# Editing a minibinder against endoribonuclease YbeY

A methionine sits on an exposed β-strand of endoribonuclease YbeY from Chloroflexota, offering a binder both backbone hydrogen bonds and a nonpolar side chain. Our 87-residue minibinder lays its own strand alongside it.

Target: MDEALLVEAARATLAQQGVEEPVEMTVVIVGDETIQALNRRFRDVDAPTDVLAFPHETRGPFVGAPGLPRYLGDVVISYPRAEAQAQEAGHPVEAELRLLVVHGVLHLLGHDHADPEEKARMWAAQEAVLRRLGYRPPTADRRPPPRGRHRGAGQWGTKGQR

Starting binder: MSDRDPRSRVGVYYLDRPIPEGAIGKLRLIAQFARAEGDDALRERLAARLREELRERGRSEEEIEEELAEIREYAAAMREALDRRRR

Structure prediction before any mutation:
Amino acid sequence: MDEALLVEAARATLAQQGVEEPVEMTVVIVGDETIQALNRRFRDVDAPTDVLAFPHETRGPFVGAPGLPRYLGDVVISYPRAEAQAQEAGHPVEAELRLLVVHGVLHLLGHDHADPEEKARMWAAQEAVLRRLGYRPPTADRRPPPRGRHRGAGQWGTKGQR
Amino acid sequence: MSDRDPRSRVGVYYLDRPIPEGAIGKLRLIAQFARAEGDDALRERLAARLREELRERGRSEEEIEEELAEIREYAAAMREALDRRRR
């Protein structure tokens, strides 16, 4: 797989979102076991997922040390989940990985899909980035972004969003 | 990082080994160290920041160095996995 396509997707998202200063970030591609453990620990969901985004914390006296570039955060992607989703969507796994990178970067920048208005804005941004990349997967325009953990279950309503 | 590339730096890595549960919260740091390979100044600044943060949290110098060694080991594993994919 050509990692440069994922770098391009991340950079296109940053540019579309108006991030003018150079930043650093990381994309880590993992298996289902690894992302399930992360999902359990950080979102309290014991199941695999396709992508998780971990914004860089800005707390502590040493955040933003001089001479270091701004670190945006990490995007973690399950390769097996991307393969399954690509097969369902009828496009190559590389296309799905690019979509998940775009989605993850939007999360690092503060986008969410917890309610319909947020979801619509995030989906529109995602579509705009894909258009900028010249990529139109068969299902991207029609597929809603992955839903957040919005439920009326009460015990999950602590607002402990990531 | 000594280079002057004005573009954002995006590291893409693979980790194809299980992460022990005690290391899960360190994946972000591991990726940062893997991305900094080849830039000794950046690596030392990242290490210095981590050491200071862990001292603030009450970690001993021995615990700090063990954590740094672990992070570097998994960062190397990420680089090896990337190299295998490129072959």

Binder residues 9 to 15 pair with the backbone of target Val23, Met25, Val27 and Ile29, while the binder's loops and helices cover the surrounding surface. All structures and outcomes here come from computation, and none has been measured. Each trial edits the incumbent, meaning the best design so far.

## Trial 1: G25I

Relative to the incumbent, G25I gives an equivalent predicted binder. The loop glycine only grazes target Phe42, whereas isoleucine rests against it. That extra nonpolar contact brings no evident benefit, so glycine stays.

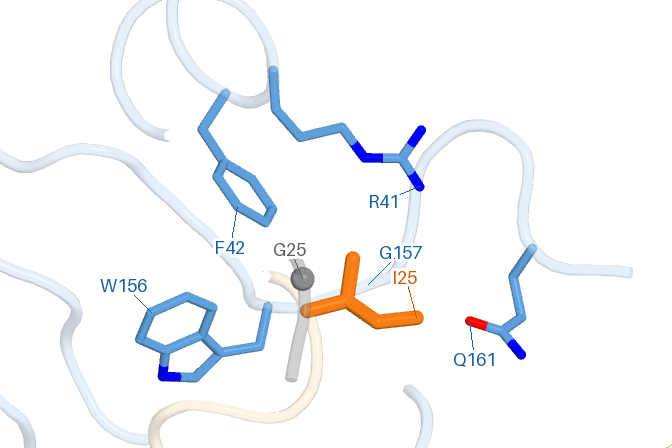
G25I, with the old residue gray, the new one orange, and target residues including Arg41, Phe42 and Trp156 blue. Each close-up shows one of several predicted models, with close polar atoms joined by dashes; the text goes by what most predictions agree on, which may be fewer bonds.

## Trial 2: E52R

Predicted binding after E52R is essentially unchanged. Neither side chain at this second-helix position keeps contact with the target, which probably explains why reversing the charge matters so little. The edit is dropped.

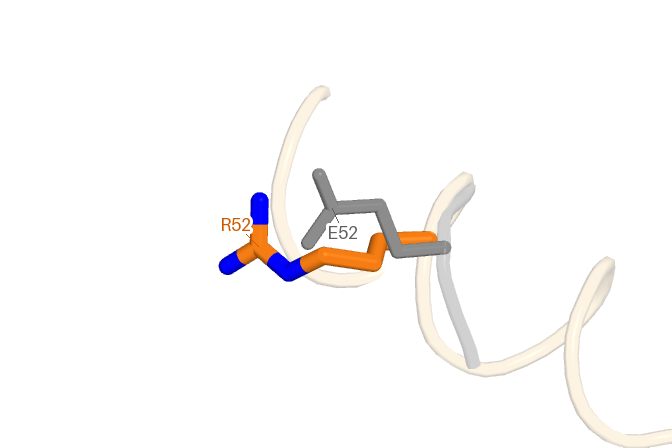
E52R, with the old binder laid onto the new pose and no target residue close enough to draw.

## Trial 3: R7W and E52F

With R7W and E52F, binding would be expected to stay level. Tryptophan removes binder Arg7's contact with the like-charged target Arg11, but only brushes target Val23, which binder Ser8 releases. Position 52 stays out of contact. Reduced repulsion may offset lost contacts, and neither edit is kept.

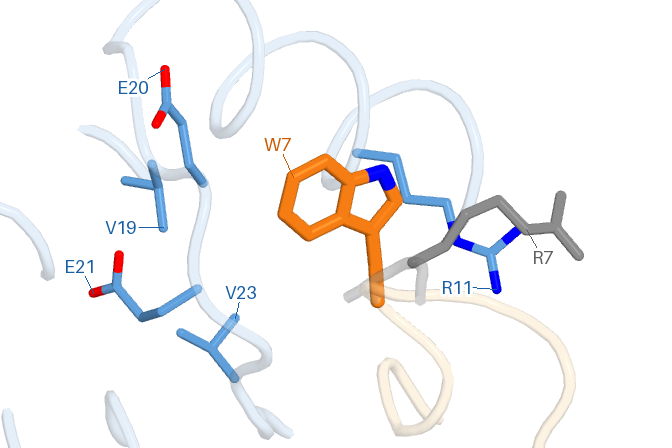
R7W near target Arg11, Glu20 and Val23.

## Trial 4: S8M, G25D, R28S and R35Q

Against the incumbent, S8M, G25D, R28S and R35Q together win on predicted binding by a wide margin. On the binder's strand, Met8 trades serine's contacts with target Val23 for nonpolar packing against target Leu14 and Val19. In the loop, Asp25 forms a salt bridge with target Arg41.

In the first helix, Ser28 gives up arginine's hold on target His56 and hydrogen bonds to target Asp74. Binder Gln35 loses the salt bridge to target Glu24 but still bonds to the backbone of target Met25. The new packing and charge pairing plausibly help, though no edit can be credited alone. All four are carried forward.

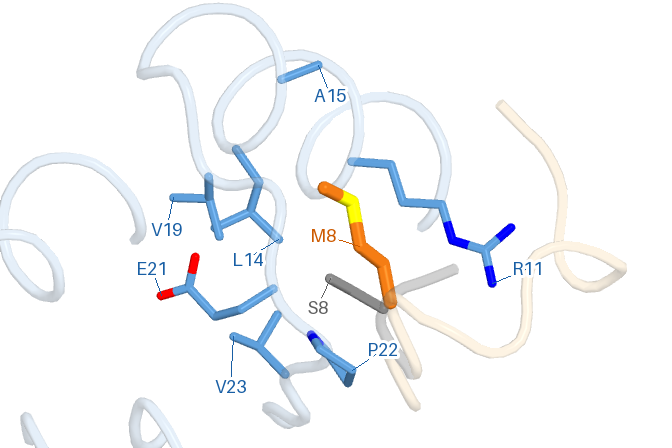
S8M among target Arg11, Leu14, Val19 and Val23.

## Trial 5: Q32R

When you put Q32R into the binder, modelled affinity holds. Glutamine in the first helix already lies against target Tyr71. Arginine also reaches target Phe62 and bonds to the backbone of target Pro69, but ordering a flexible side chain may cancel the gain. Glutamine stays.

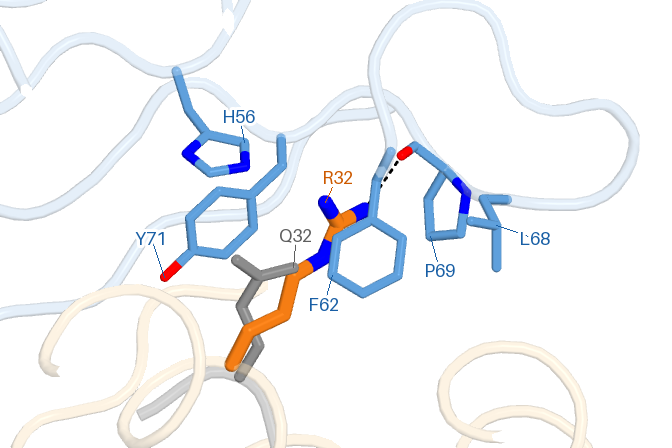
Q32R beside target Phe62, Pro69 and Tyr71.

## Trial 6: Y14P

Y14P makes the design a far poorer predicted binder than the incumbent. Tyrosine packs against target Met1, Glu3 and Ile29 and hydrogen bonds to Glu3. The variant cannot be placed reliably, so its contacts are unknown. Proline removes the aromatic ring and probably distorts the pairing strand, and it is discarded.

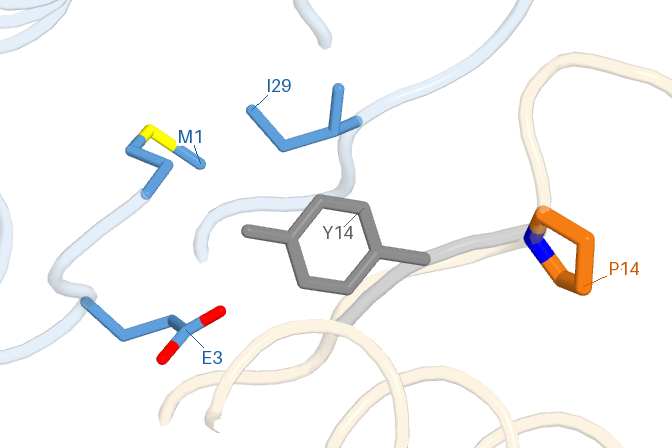
Y14P laid onto the earlier design's pose, beside target Met1, Glu3 and Ile29.

## Trial 7: D3R and L29P

Computed binding after D3R and L29P is sharply reduced. Beforehand, binder Asp3 skims target Arg11 and binder Leu29 leans on target Phe62; afterwards, no dependable pose emerges. Proline may disrupt the first helix, and arginine may repel Arg11, but the effects cannot be separated. Both edits are dropped.

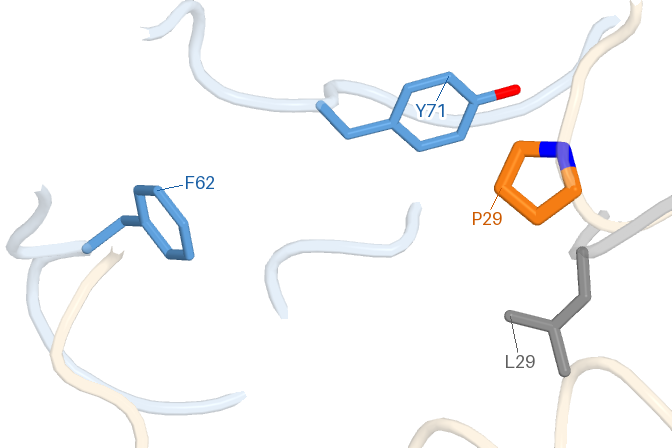
L29P with target Phe62 and Tyr71.

## Trial 8: S2D, E21Q, L27F and R45Y

If you made S2D, E21Q, L27F and R45Y, predicted binding would hardly move. The binder's loop residues Asp2 and Gln21 only graze target arginines. Phe27 keeps leucine's contacts with target Leu38 and Val76 and adds Val28. In the second helix, Tyr45 exchanges a hydrogen bond to the backbone of target Gly67 for packing against target Ala65 and Leu68. This looks like an even trade, and none is kept.

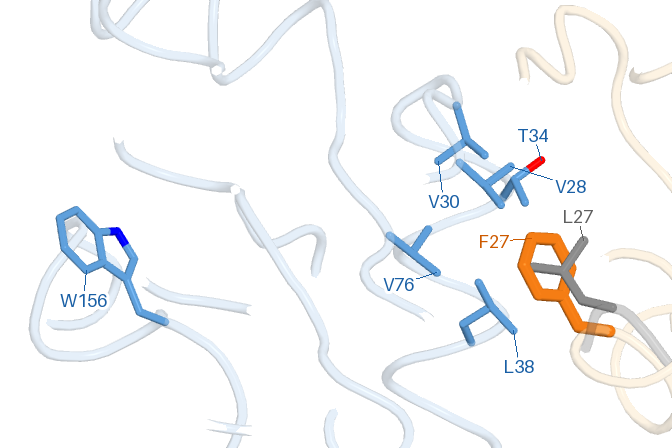
L27F among target Val28, Leu38 and Val76.

## Trial 9: R9H, Y14N, I24F and D25G

Against the incumbent, R9H, Y14N, I24F and D25G lose heavily on predicted binding. Binder His9 preserves strand pairing but loses a salt bridge to target Glu24, and Gly25 loses the one to target Arg41. Asn14 lets go of target Glu3 and Ile29, and Phe24 of target Ala37. The pose also shifts, so blame is hard to assign. The incumbent stays.

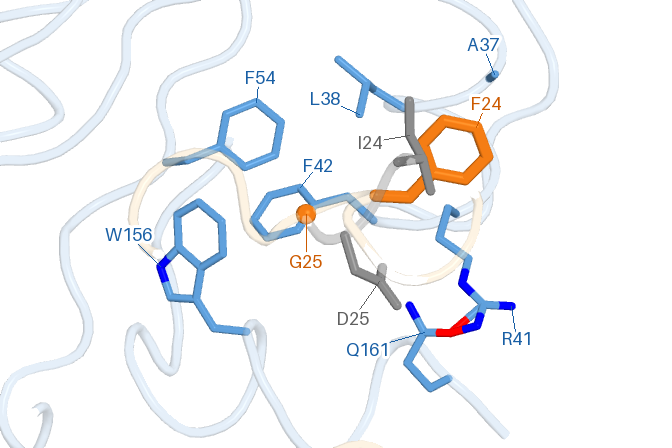
I24F and D25G near target Ala37, Leu38, Arg41 and Phe42.

## Trial 10: Y14F and Q35R

When you introduce Y14F and Q35R, modelled affinity falls steeply. Binder Phe14 still meets target Met1 and Ile29 but has no hydroxyl to offer target Glu3. Arg35 regains its salt bridge with target Glu24 at the cost of the bond to target Met25. Either lost hydrogen bond could matter, and both edits are dropped.

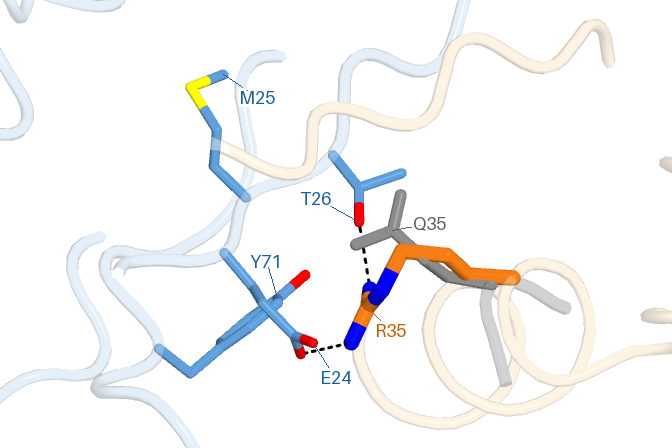
Q35R beside target Glu24, Met25, Thr26 and Tyr71.

## Trial 11: Q32V and E53V

Relative to the incumbent, Q32V and E53V give a poorer predicted binder. Val32 keeps target Tyr71 and adds target Phe62, while position 53 touches target Pro61 before and after. The contacts do not explain the decline, and neither edit is kept.

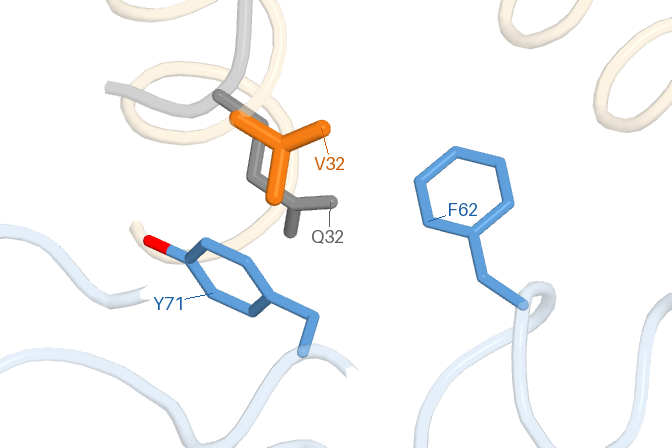
Q32V beside target Phe62 and Tyr71.

## Trial 12: M8I, Y14F, S28R and Q32K

Expected binding after M8I, Y14F, S28R and Q32K is much weaker. Binder Ile8 keeps target Leu14 but swaps Val19 for Arg11 and Val23 packing, and Lys32 remains on target Tyr71. Arg28 replaces serine's hydrogen bond to target Asp74 with one to the backbone of target Pro55. Phe14 again lacks the bond to target Glu3, a recurring suspect that is not isolated here. The set is discarded.

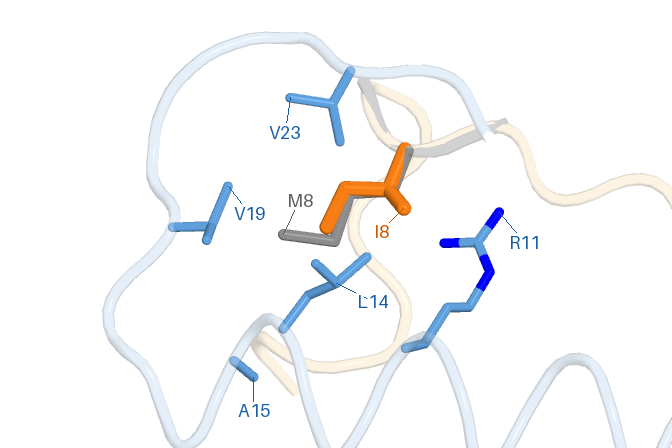
M8I among target Arg11, Leu14, Val19 and Val23.

## Trial 13: I24L and K26N

With I24L and K26N, binding would be expected to improve. Leucine covers the same target helix residues as isoleucine (Ala37, Leu38 and Arg41), perhaps with a better fit. Binder Lys26 has no lasting contact, whereas Asn26 brushes target Gly157 to Lys159, and binder Asp25 gains a backbone bond to Gly157. Removing a positive charge near this basic tail might also help. Both edits are carried forward.

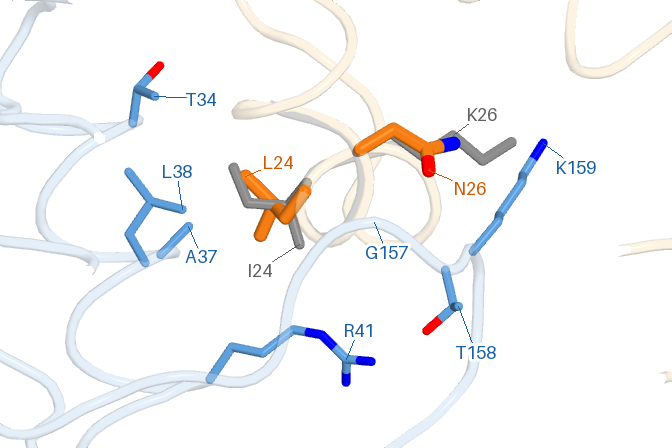
I24L and K26N with target Ala37, Leu38, Arg41 and Gly157 to Lys159.

## Trial 14: R7F

Against the incumbent, R7F ties on predicted binding. This loop position trades a hydrogen bond to the backbone of target Glu20 for packing against target Pro22. Its backbone pairing with target Val23 survives and may matter more than the side chain. Arginine stays.

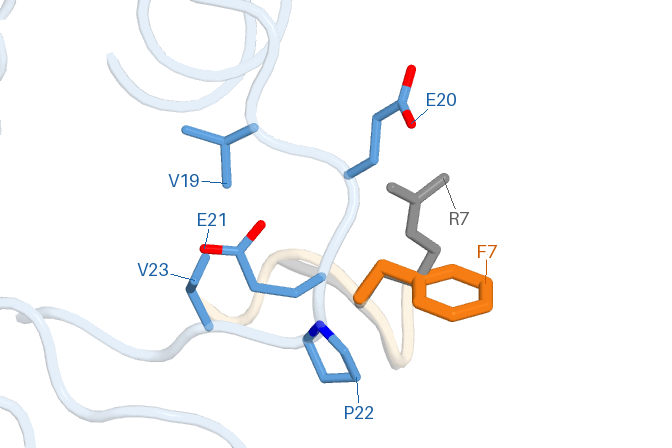
R7F beside target Glu20, Pro22 and Val23.

## Trial 15: D5L

When you put in D5L, computed affinity holds. Aspartate only skims target Arg11, and leucine finds no stable partner, as fits a peripheral loop position. Binder Asp25 loses its bond to target Gly157 without evident cost. The edit is dropped.

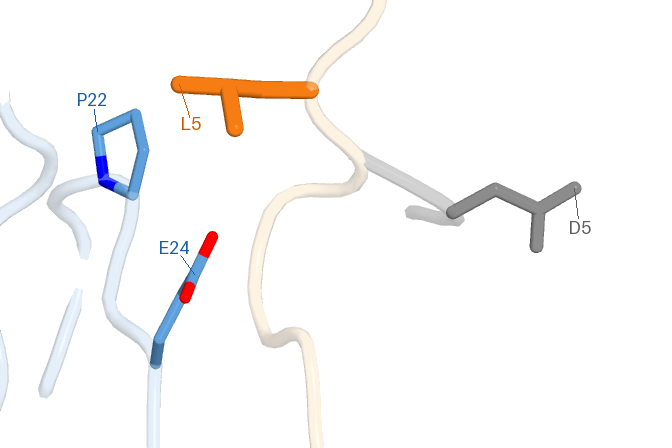
D5L, with the old binder laid onto the new pose, near target Pro22 and Glu24.

## Trial 16: I19L

I19L makes the design a better predicted binder than the incumbent. The loop isoleucine has no persistent contact, and leucine only grazes target Thr34. Elsewhere, binder Arg7, Leu27 and Gln32 gain packing against target Pro22, Phe54 and Phe62 respectively, while the bond to target Gly157 goes. The benefit may therefore be indirect, through how the binder settles. The edit is kept.

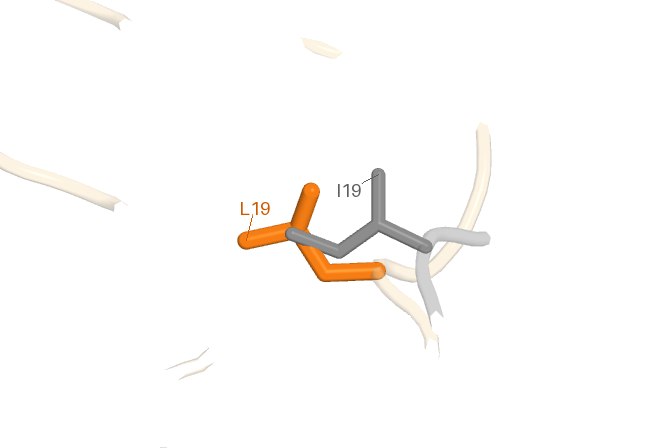
I19L, with no target residue close enough to draw.

## The resulting design

The best design comes from trial 16 and carries S8M, I19L, I24L, G25D, K26N, R28S and R35Q. It is predicted to bind far better than the start, with a confidently modelled interface.

Final binder: MSDRDPRMRVGVYYLDRPLPEGALDNLSLIAQFAQAEGDDALRERLAARLREELRERGRSEEEIEEELAEIREYAAAMREALDRRRR

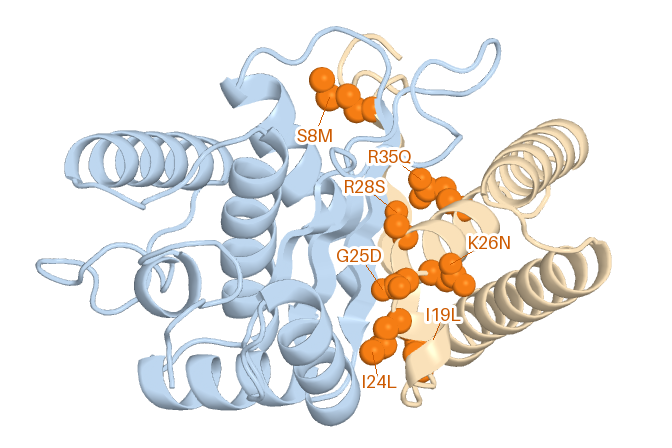
The final complex, with the target pale blue, the binder pale orange and side chains that differ from the start as orange spheres.

## What this target wants

The predictions favor a binder strand paired along target Val23 to Ile29, with tyrosine at binder position 14 to pack against target Ile29 and hydrogen bond to target Glu3. Every variant lacking that tyrosine fares far worse, although only proline is tested alone.

Around the strand, the favored binder has methionine at 8 for the target's Leu14 and Val19 patch, leucine at 24 against the target helix, and aspartate at 25 opposite target Arg41. Neutral polar residues sit at 26, 28 and 35, the latter two bonding to target Asp74 and the Met25 backbone respectively. These preferences come from grouped edits; only leucine at 19 helps in isolation.

The predictions argue against proline in the pairing strand, and probably in the first helix, and against placing valines at both 32 and 53. Extra contact alone, as with isoleucine at 25 or arginine at 32, brings no predicted gain.